The starting design is an antibody Fv, made of a VH and a VL chain, modelled against a bacterial transcription regulator PadR N-terminal domain-containing protein.

Target: MKSDALRGHLDALLLATLDGGHLHGYAIIEALQLRSGGALTLPTGTVYPALRRLETAGLVAGEWSTVGGRRRRTYRLTKAGQRALAAERTAWREFTTAIEGVLGGGPWPAQA

Starting design: VH: QVQLQESGPGLVKPSETLSLTCTVSGFSISDDLLHWVRQAPGKGLEWLGVIFGDDFDPYNTPFTSRLTISVDTSKNQFSLKLSSVTAADTAVYYCARGLDTDDNHWGQGTLVTVSS VL: EIVLTQSPDFQSVTPKEKVTITCRASQSVYNLLHWYQQKPDQSPKLLIKHATELASGIPSRFSGSGSGTDFTLTINSLEAEDAATYYCQQHHSEILTFGQGTKLEIK

Structure prediction before any mutation:
Amino acid sequence: MKSDALRGHLDALLLATLDGGHLHGYAIIEALQLRSGGALTLPTGTVYPALRRLETAGLVAGEWSTVGGRRRRTYRLTKAGQRALAAERTAWREFTTAIEGVLGGGPWPAQA
Amino acid sequence: QVQLQESGPGLVKPSETLSLTCTVSGFSISDDLLHWVRQAPGKGLEWLGVIFGDDFDPYNTPFTSRLTISVDTSKNQFSLKLSSVTAADTAVYYCARGLDTDDNHWGQGTLVTVSS
Amino acid sequence: EIVLTQSPDFQSVTPKEKVTITCRASQSVYNLLHWYQQKPDQSPKLLIKHATELASGIPSRFSGSGSGTDFTLTINSLEAEDAATYYCQQHHSEILTFGQGTKLEIK
């Protein structure tokens, strides 16, 4: 899959990296890369502004903590973020089901 | 339309603090990662550090102990302070946008000489 | 820290010929590598973004290739105005690094 197609879903993918935990920004970048098998290898200049956008929208919350002897801003989902992620997962399942119905080579529907 | 301009003293004495300001126009400094880069005369480019708004994650550069990067959002400016300078810190200093994305812009650079 | 090693350090070149400059990274930077041109007394100018994409306003005689650790900048038909120093730069790691530079001069 081309990386441009994946970038169109960046906000939802960021929320997914924070599901059930909290991560600092660079750990989020590493998680995207690892979980996408390398397809989502994104620079800080793409990810950090997206995290600020999500924080401003109330979907993630940032707080300072110490990691490895350094202060880092870590992010977690808010309740609104959890709801947005669930909605994105539902929308994605509906979308991919429709796409698979055509591209997946399934049986043609009966003619009207 | 996007412009970055470095300003500050061109001469700094050894052991003192080098202080530079980058004034940006055409975008808000709170919207992007902003960088300082320097180039000693006849040498290559050396990245110094980055900032993103007032609350960016700590950077981990060889200069961390001497370097402070800060922002003034009301003036759309960000600044560099480098303490305890020596002749090795003589360079052209650039501010830049887009070293880590595809929207790339550089200031024209300013020479800072460290000399008695 | 990711070290970028360019080759050659210097090359004297003839107009109209093809020029190849290489950049080798000490570990994979995937496609997160930019190429810059710098003329004397000027700031660097982005030529190639993300290893292969031509930057806006850059002539098509410039191209980039490679991924991972091995990258190439190519000037297909050199023009006199291309005499400059060229740098690669990675933005995969938290610490950004530049190659040491390649100076091209016209014979």

Numbering runs sequentially along each chain and follows no antibody scheme. VH sits on a target helix: VH Leu33 rests against its Thr44 and Gly45, VH Phe52 covers its Tyr48, Pro49 and Arg52, and VH Phe56 also meets Tyr48. VH Asp100 hydrogen-bonds to target Thr44, and the backbone of VH Ser30 to target Arg52. VH Asp55 forms salt bridges with target Arg52 and Arg73, close to the like charge of target Glu55.

VL Tyr30 lies against target Gln33 and Thr41, hydrogen-bonding to the former. VL Leu32 and His91 touch the target loop at Thr41 and Pro43, respectively. VL His92 and Glu94 meet target Tyr26, and Glu94 also pairs with target Arg72.

All structures and effects on binding described here come from computation, not experiment.

## VH Asp57 to Glu

Does changing VH Asp57 to Glu gain affinity? No, predicted affinity is essentially unchanged. Asp57 only grazes target Arg72, and the longer Glu finds no lasting partner. VH Phe56 picks up contact with target Thr44 without evident benefit, so the parent sequence, meaning the best design so far, stays as it is.

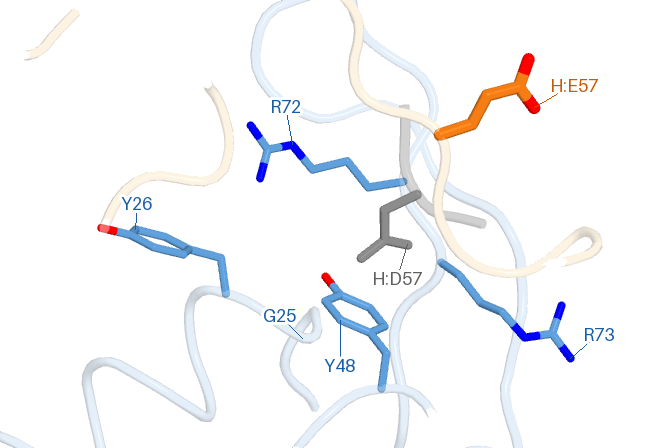
VH Asp57 to Glu near target Tyr26, Tyr48 and Arg72, with the old side chain gray, the new one orange and target residues blue. These views use one predicted model apiece and draw its polar contacts as dashes; a bond that most other predictions lack is treated as absent in the text.

## VH Asp57 to Thr, VL His91 to Val

Does a mutant with VH Asp57 to Thr and VL His91 to Val bind more tightly or more loosely than the parent sequence? More loosely, by prediction. It has no reliable pose, so its contacts are unknown. The small Val may fail to reach target Pro43 as His91 does, but either substitution could be responsible.

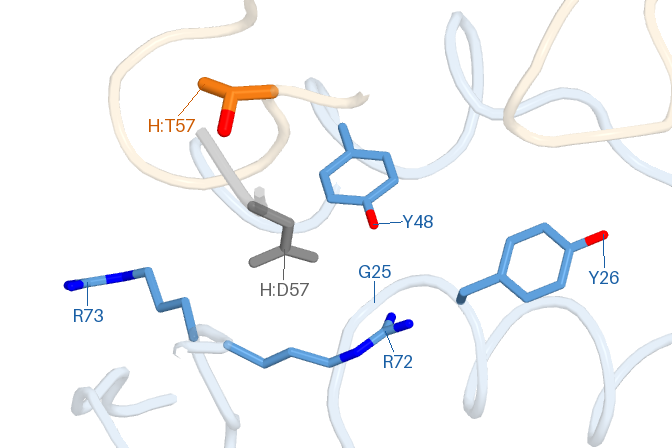
VH Asp57 to Thr, laid onto the parent's pose near target Tyr26, Tyr48 and Arg72.

## VH Asp31 to Met, VH Phe52 to Trp

Is VH Asp31 to Met with VH Phe52 to Trp beneficial, detrimental or neutral? Strongly detrimental to predicted binding. Asp31 merely brushes target Pro49, whereas Phe52 fits against target Tyr48, Pro49 and Arg52. The larger Trp may crowd that patch, although the mutant cannot be placed with confidence and Met may share the blame.

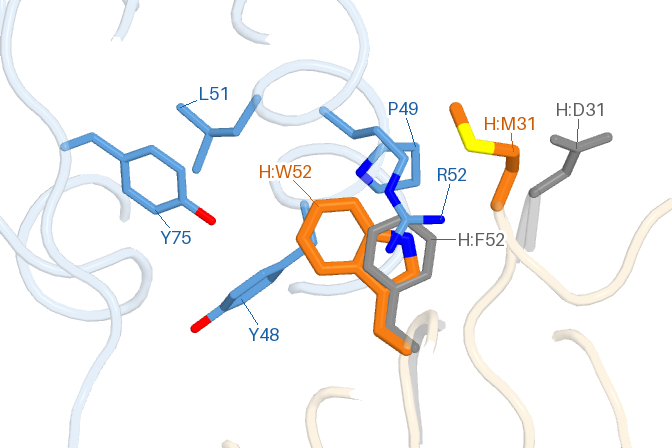
VH Phe52 to Trp and Asp31 to Met, laid onto the parent's pose near target Tyr48, Pro49 and Arg52.

## VH Phe52 to Ile

Would you expect VH Phe52 to Ile to improve, impair or maintain binding? It is predicted to impair binding severely, and no dependable pose emerges. Ile is hydrophobic too, but lacks the flat ring that Phe presents to target Tyr48, Pro49 and Arg52. This single substitution suggests that shape matters here, beyond hydrophobicity.

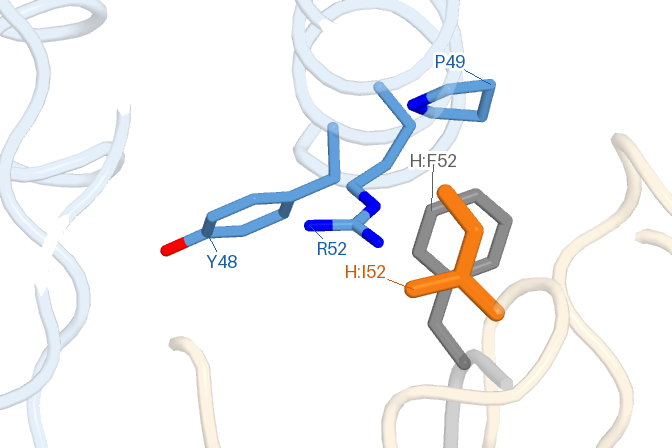
VH Phe52 to Ile beside target Tyr48, Pro49 and Arg52.

## VH Leu33 to Gln, VL Tyr30 to Gln

Is VH Leu33 to Gln with VL Tyr30 to Gln an upgrade? No, it is a large downgrade in computed binding. Leu33 covers target Thr44 and Gly45, where a polar amide might lose water without finding a partner. The Tyr30 ring against target Gln33 and Thr41 also disappears. The mutant's placement is uncertain, and the two effects cannot be separated.

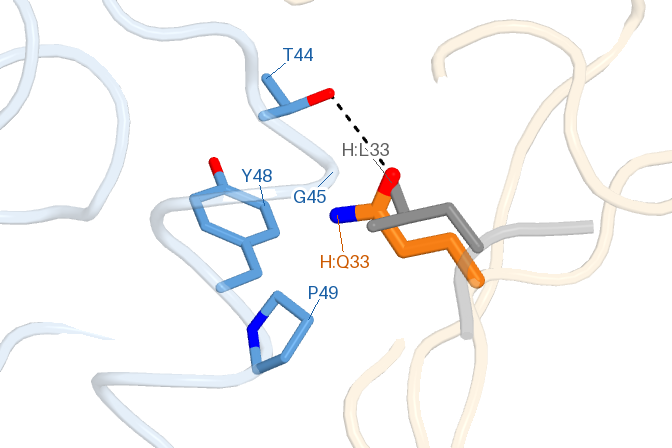
VH Leu33 to Gln beside target Thr44, Gly45, Tyr48 and Pro49.

## VL Tyr30 to Thr, VL Leu32 to Asn

Would VL Tyr30 to Thr with VL Leu32 to Asn tighten or loosen the grip? Loosen it greatly, the prediction says. Both original side chains lean on target Thr41, and small polar replacements may leave that loop poorly covered. No trustworthy pose is available to check this.

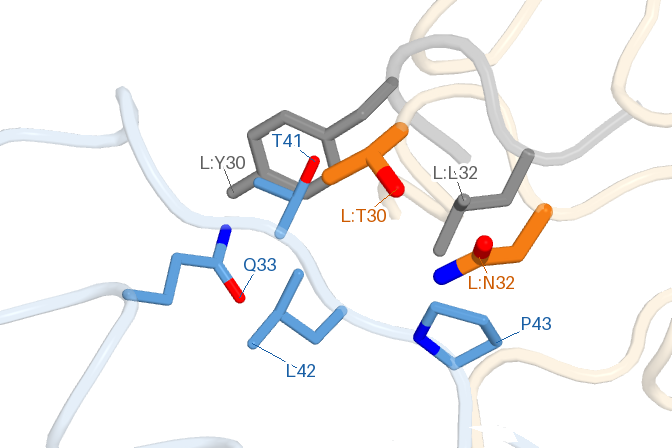
VL Tyr30 to Thr and Leu32 to Asn near target Gln33, Thr41 and Pro43.

## VL His91 to Tyr

Is VL His91 to Tyr a gain-of-affinity substitution? No, modelled affinity stays about level. Tyr rests on target Pro43 as His does, suggesting that either ring suits the proline. The VH Ser30 bond to target Arg52 and the VL Leu32 contact with target Thr41 drop out, with little net effect.

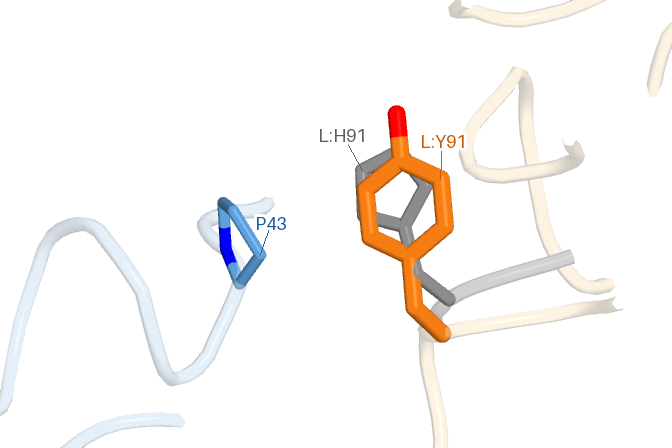
VL His91 to Tyr beside target Pro43.

## VH Pro58 to Trp

Does the VH Pro58 to Trp mutant bind more tightly or more loosely? Neither; it is predicted to bind about as well. Pro58 has no stable contact, while Trp reaches target Tyr48 and Arg70. VH Asp55 and Phe56 also gain packing against target Arg52 and Trp64, respectively. These gains may be offset by losing the Asp55 salt bridge to target Arg73 and the VL His92 backbone hydrogen bond to target Tyr26.

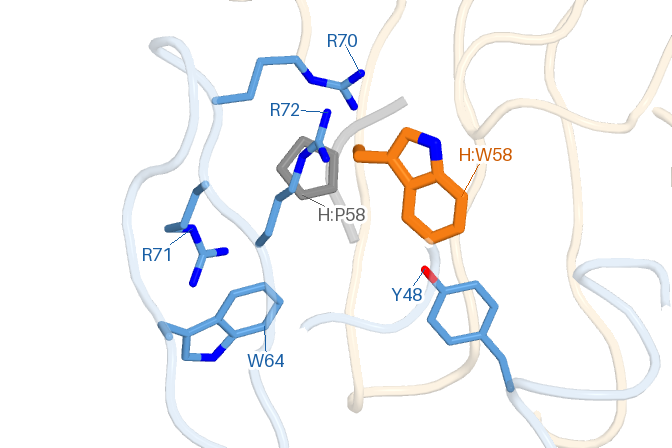
VH Pro58 to Trp near target Tyr48, Trp64 and Arg70.

## VH Leu33 to His, VL Leu32 to Arg

Which word fits VH Leu33 to His with VL Leu32 to Arg: beneficial, detrimental or neutral? Detrimental, with a large predicted loss. The leucines offer nonpolar surfaces to target Thr41, Thr44 and Gly45, and polar or charged replacements may fit poorly. The mutant yields no convincing pose, and neither change is tested alone. The starting design remains the parent sequence.

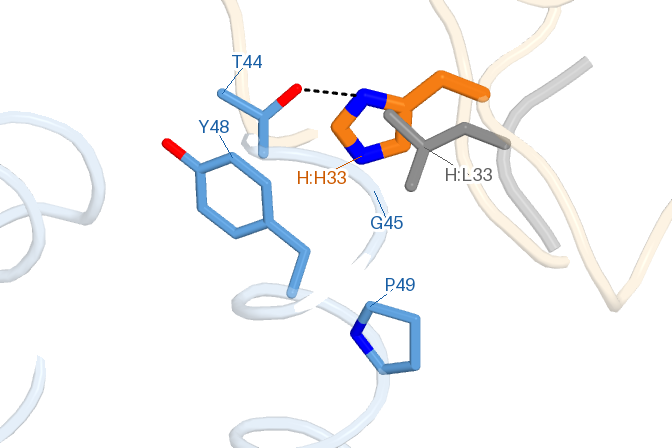
VH Leu33 to His beside target Thr44, Gly45, Tyr48 and Pro49.

## VH Pro58 to Glu

Is VH Pro58 to Glu likely to improve, impair or maintain binding? It improves predicted binding. Where Pro has no steady partner, Glu forms a salt bridge with target Arg70. As with Trp, the bonds from VH Asp55 to target Arg73 and from VL His92 to target Tyr26 are lost, but the new charge pair plausibly outweighs them. Glu58 enters the parent sequence.

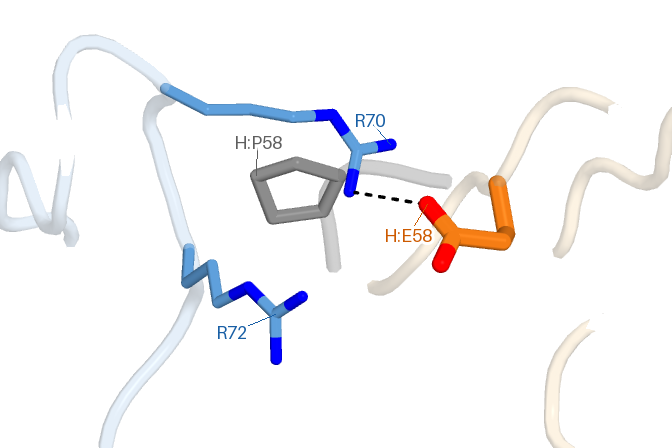
VH Pro58 to Glu near target Arg70 and Arg72, with the parent laid onto the mutant's pose.

## VL Tyr30 to Ser

Is VL Tyr30 to Ser an upgrade over this parent sequence? No, it is a sideways move in predicted binding. Ser gives up the hydrogen bond and packing with target Gln33 but still touches target Thr41. The Gln33 contacts therefore seem dispensable in this setting, though Tyr30 stays.

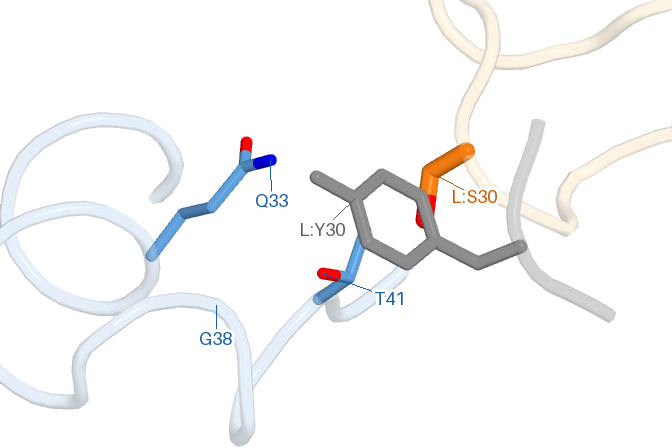
VL Tyr30 to Ser near target Gln33, Gly38 and Thr41.

## VL His92 to Ser

Would VL His92 to Ser tighten or loosen the hold on the target? Neither, according to the model. In this parent sequence His92 only skims target Tyr26 and Gln33, and Ser still skims Tyr26, so little seems to be at stake. His92 is retained.

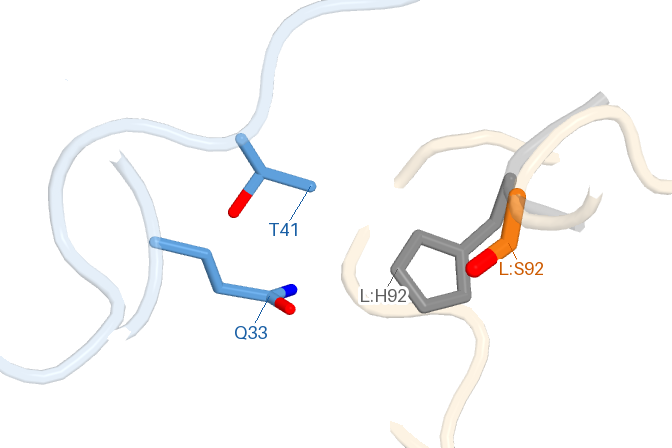
VL His92 to Ser near target Gln33 and Thr41.

## VH Phe56 to Tyr

Does VH Phe56 to Tyr gain affinity? Yes, predicted affinity improves. Both rings lie against target Tyr48, and the added hydroxyl shows no bond of its own to the target. The benefit may be indirect: VH Glu58 adds a salt bridge with target Arg72, and VL His92 regains its backbone hydrogen bond to target Tyr26. Tyr56 is carried forward alongside Glu58.

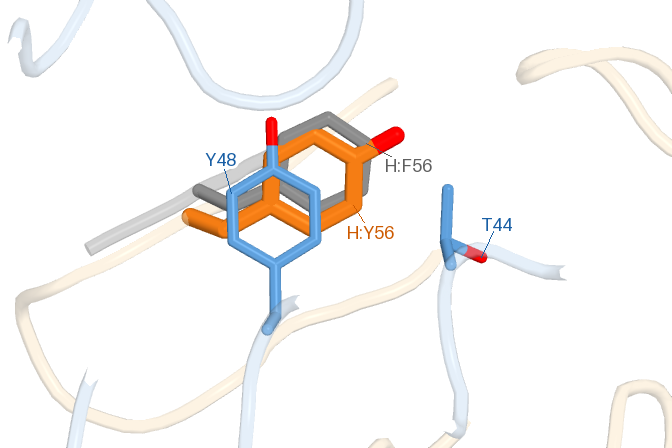
VH Phe56 to Tyr beside target Thr44 and Tyr48.

## VH Asp55 to Glu

Does VH Asp55 to Glu make binding tighter or looser? Neither; computed binding is about the same. Glu keeps the packing and salt bridge with target Arg52, touches target Arg73 and no longer sits close to target Glu55. These apparent gains bring no clear advantage, perhaps because the shared salt bridge matters most. Asp55 stays.

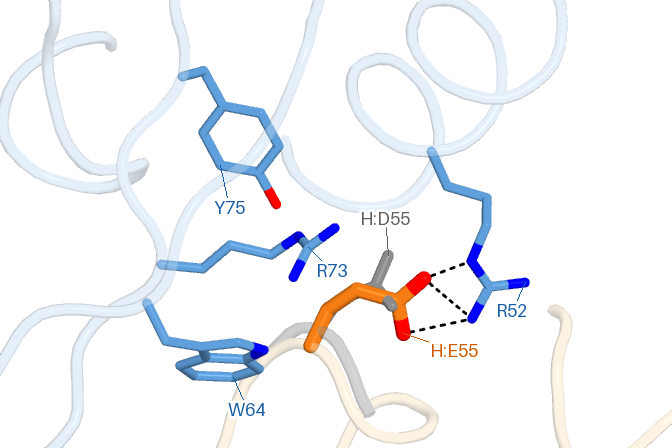
VH Asp55 to Glu near target Arg52, Trp64, Arg73 and Tyr75.

## VL Tyr30 to Leu

Would you call VL Tyr30 to Leu beneficial, detrimental or neutral? Detrimental, in the prediction. Leu still meets target Gln33 and Thr41 but loses the hydrogen bond, and VH Asp55 loses its packing against target Arg52. Ser gives up the same hydrogen bond harmlessly in an earlier parent sequence, so that loss alone does not explain the result. Tyr30 is kept.

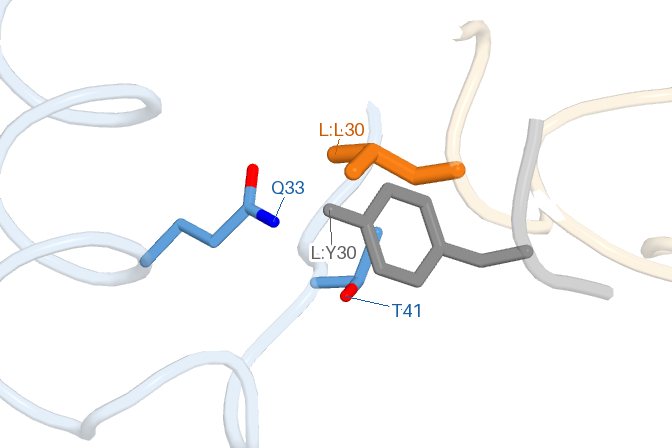
VL Tyr30 to Leu beside target Gln33 and Thr41.

## VH Glu58 to Arg, VL Asn31 to Tyr

Should VH Glu58 to Arg with VL Asn31 to Tyr improve, impair or maintain binding? The pair improves predicted binding, and both are kept. Arg58 trades the salt bridges to target Arg70 and Arg72 for packing against Arg70, with like charges close together. Asn31 has no steady contact, whereas Tyr31 lies against target Thr41 and hydrogen-bonds to its backbone.

VH Asp100 also gains a backbone-to-backbone hydrogen bond with target Gly45, and VL Leu32 reaches target Pro43. These additions may outweigh the charge repulsion, but neither substitution can be credited separately.

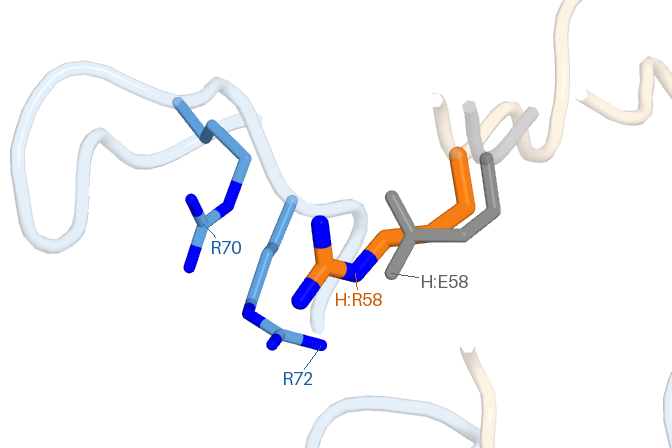
VH Glu58 to Arg beside target Arg70 and Arg72.

## What the target wants

The best design carries VH Phe56 to Tyr, VH Pro58 to Arg and VL Asn31 to Tyr. Its predicted binding is far better than the starting design's, and its interface is modelled with moderate confidence.

Final design: VH: QVQLQESGPGLVKPSETLSLTCTVSGFSISDDLLHWVRQAPGKGLEWLGVIFGDDYDRYNTPFTSRLTISVDTSKNQFSLKLSSVTAADTAVYYCARGLDTDDNHWGQGTLVTVSS VL: EIVLTQSPDFQSVTPKEKVTITCRASQSVYYLLHWYQQKPDQSPKLLIKHATELASGIPSRFSGSGSGTDFTLTINSLEAEDAATYYCQQHHSEILTFGQGTKLEIK

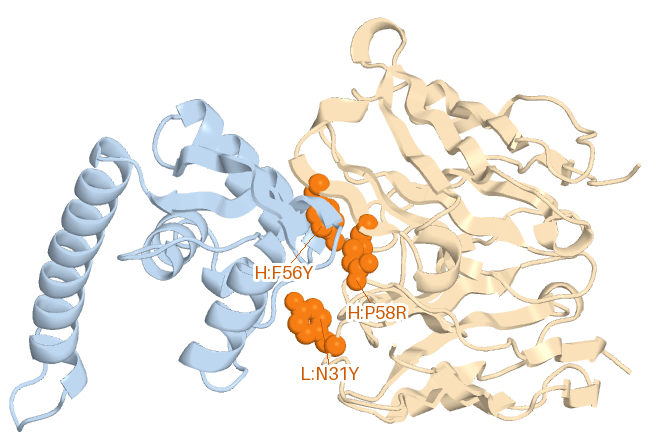
The final complex, with the target pale blue, the binder pale orange and side chains that differ from the start as orange spheres.

On the target helix, the predictions favor Phe at VH 52, Tyr at VH 56 against target Tyr48, and an acid of either length at VH 55 facing target Arg52. VH Leu33 and Asp100 cover target Gly45. Along the target loop from Thr41 to Pro43, they favor Tyr or Ser at VL 30, Leu at VL 32 and a His or Tyr ring at VL 91. Near target Arg70, VH 58 has no simple charge rule: Glu helps alone, while Arg is supported only together with VL Tyr31.

The predictions argue against Ile at VH 52 and Leu at VL 30. Trp at VH 52, Val at VL 91 and polar replacements for VH Leu33 or VL Leu32 also look risky, though that evidence comes only from paired substitutions.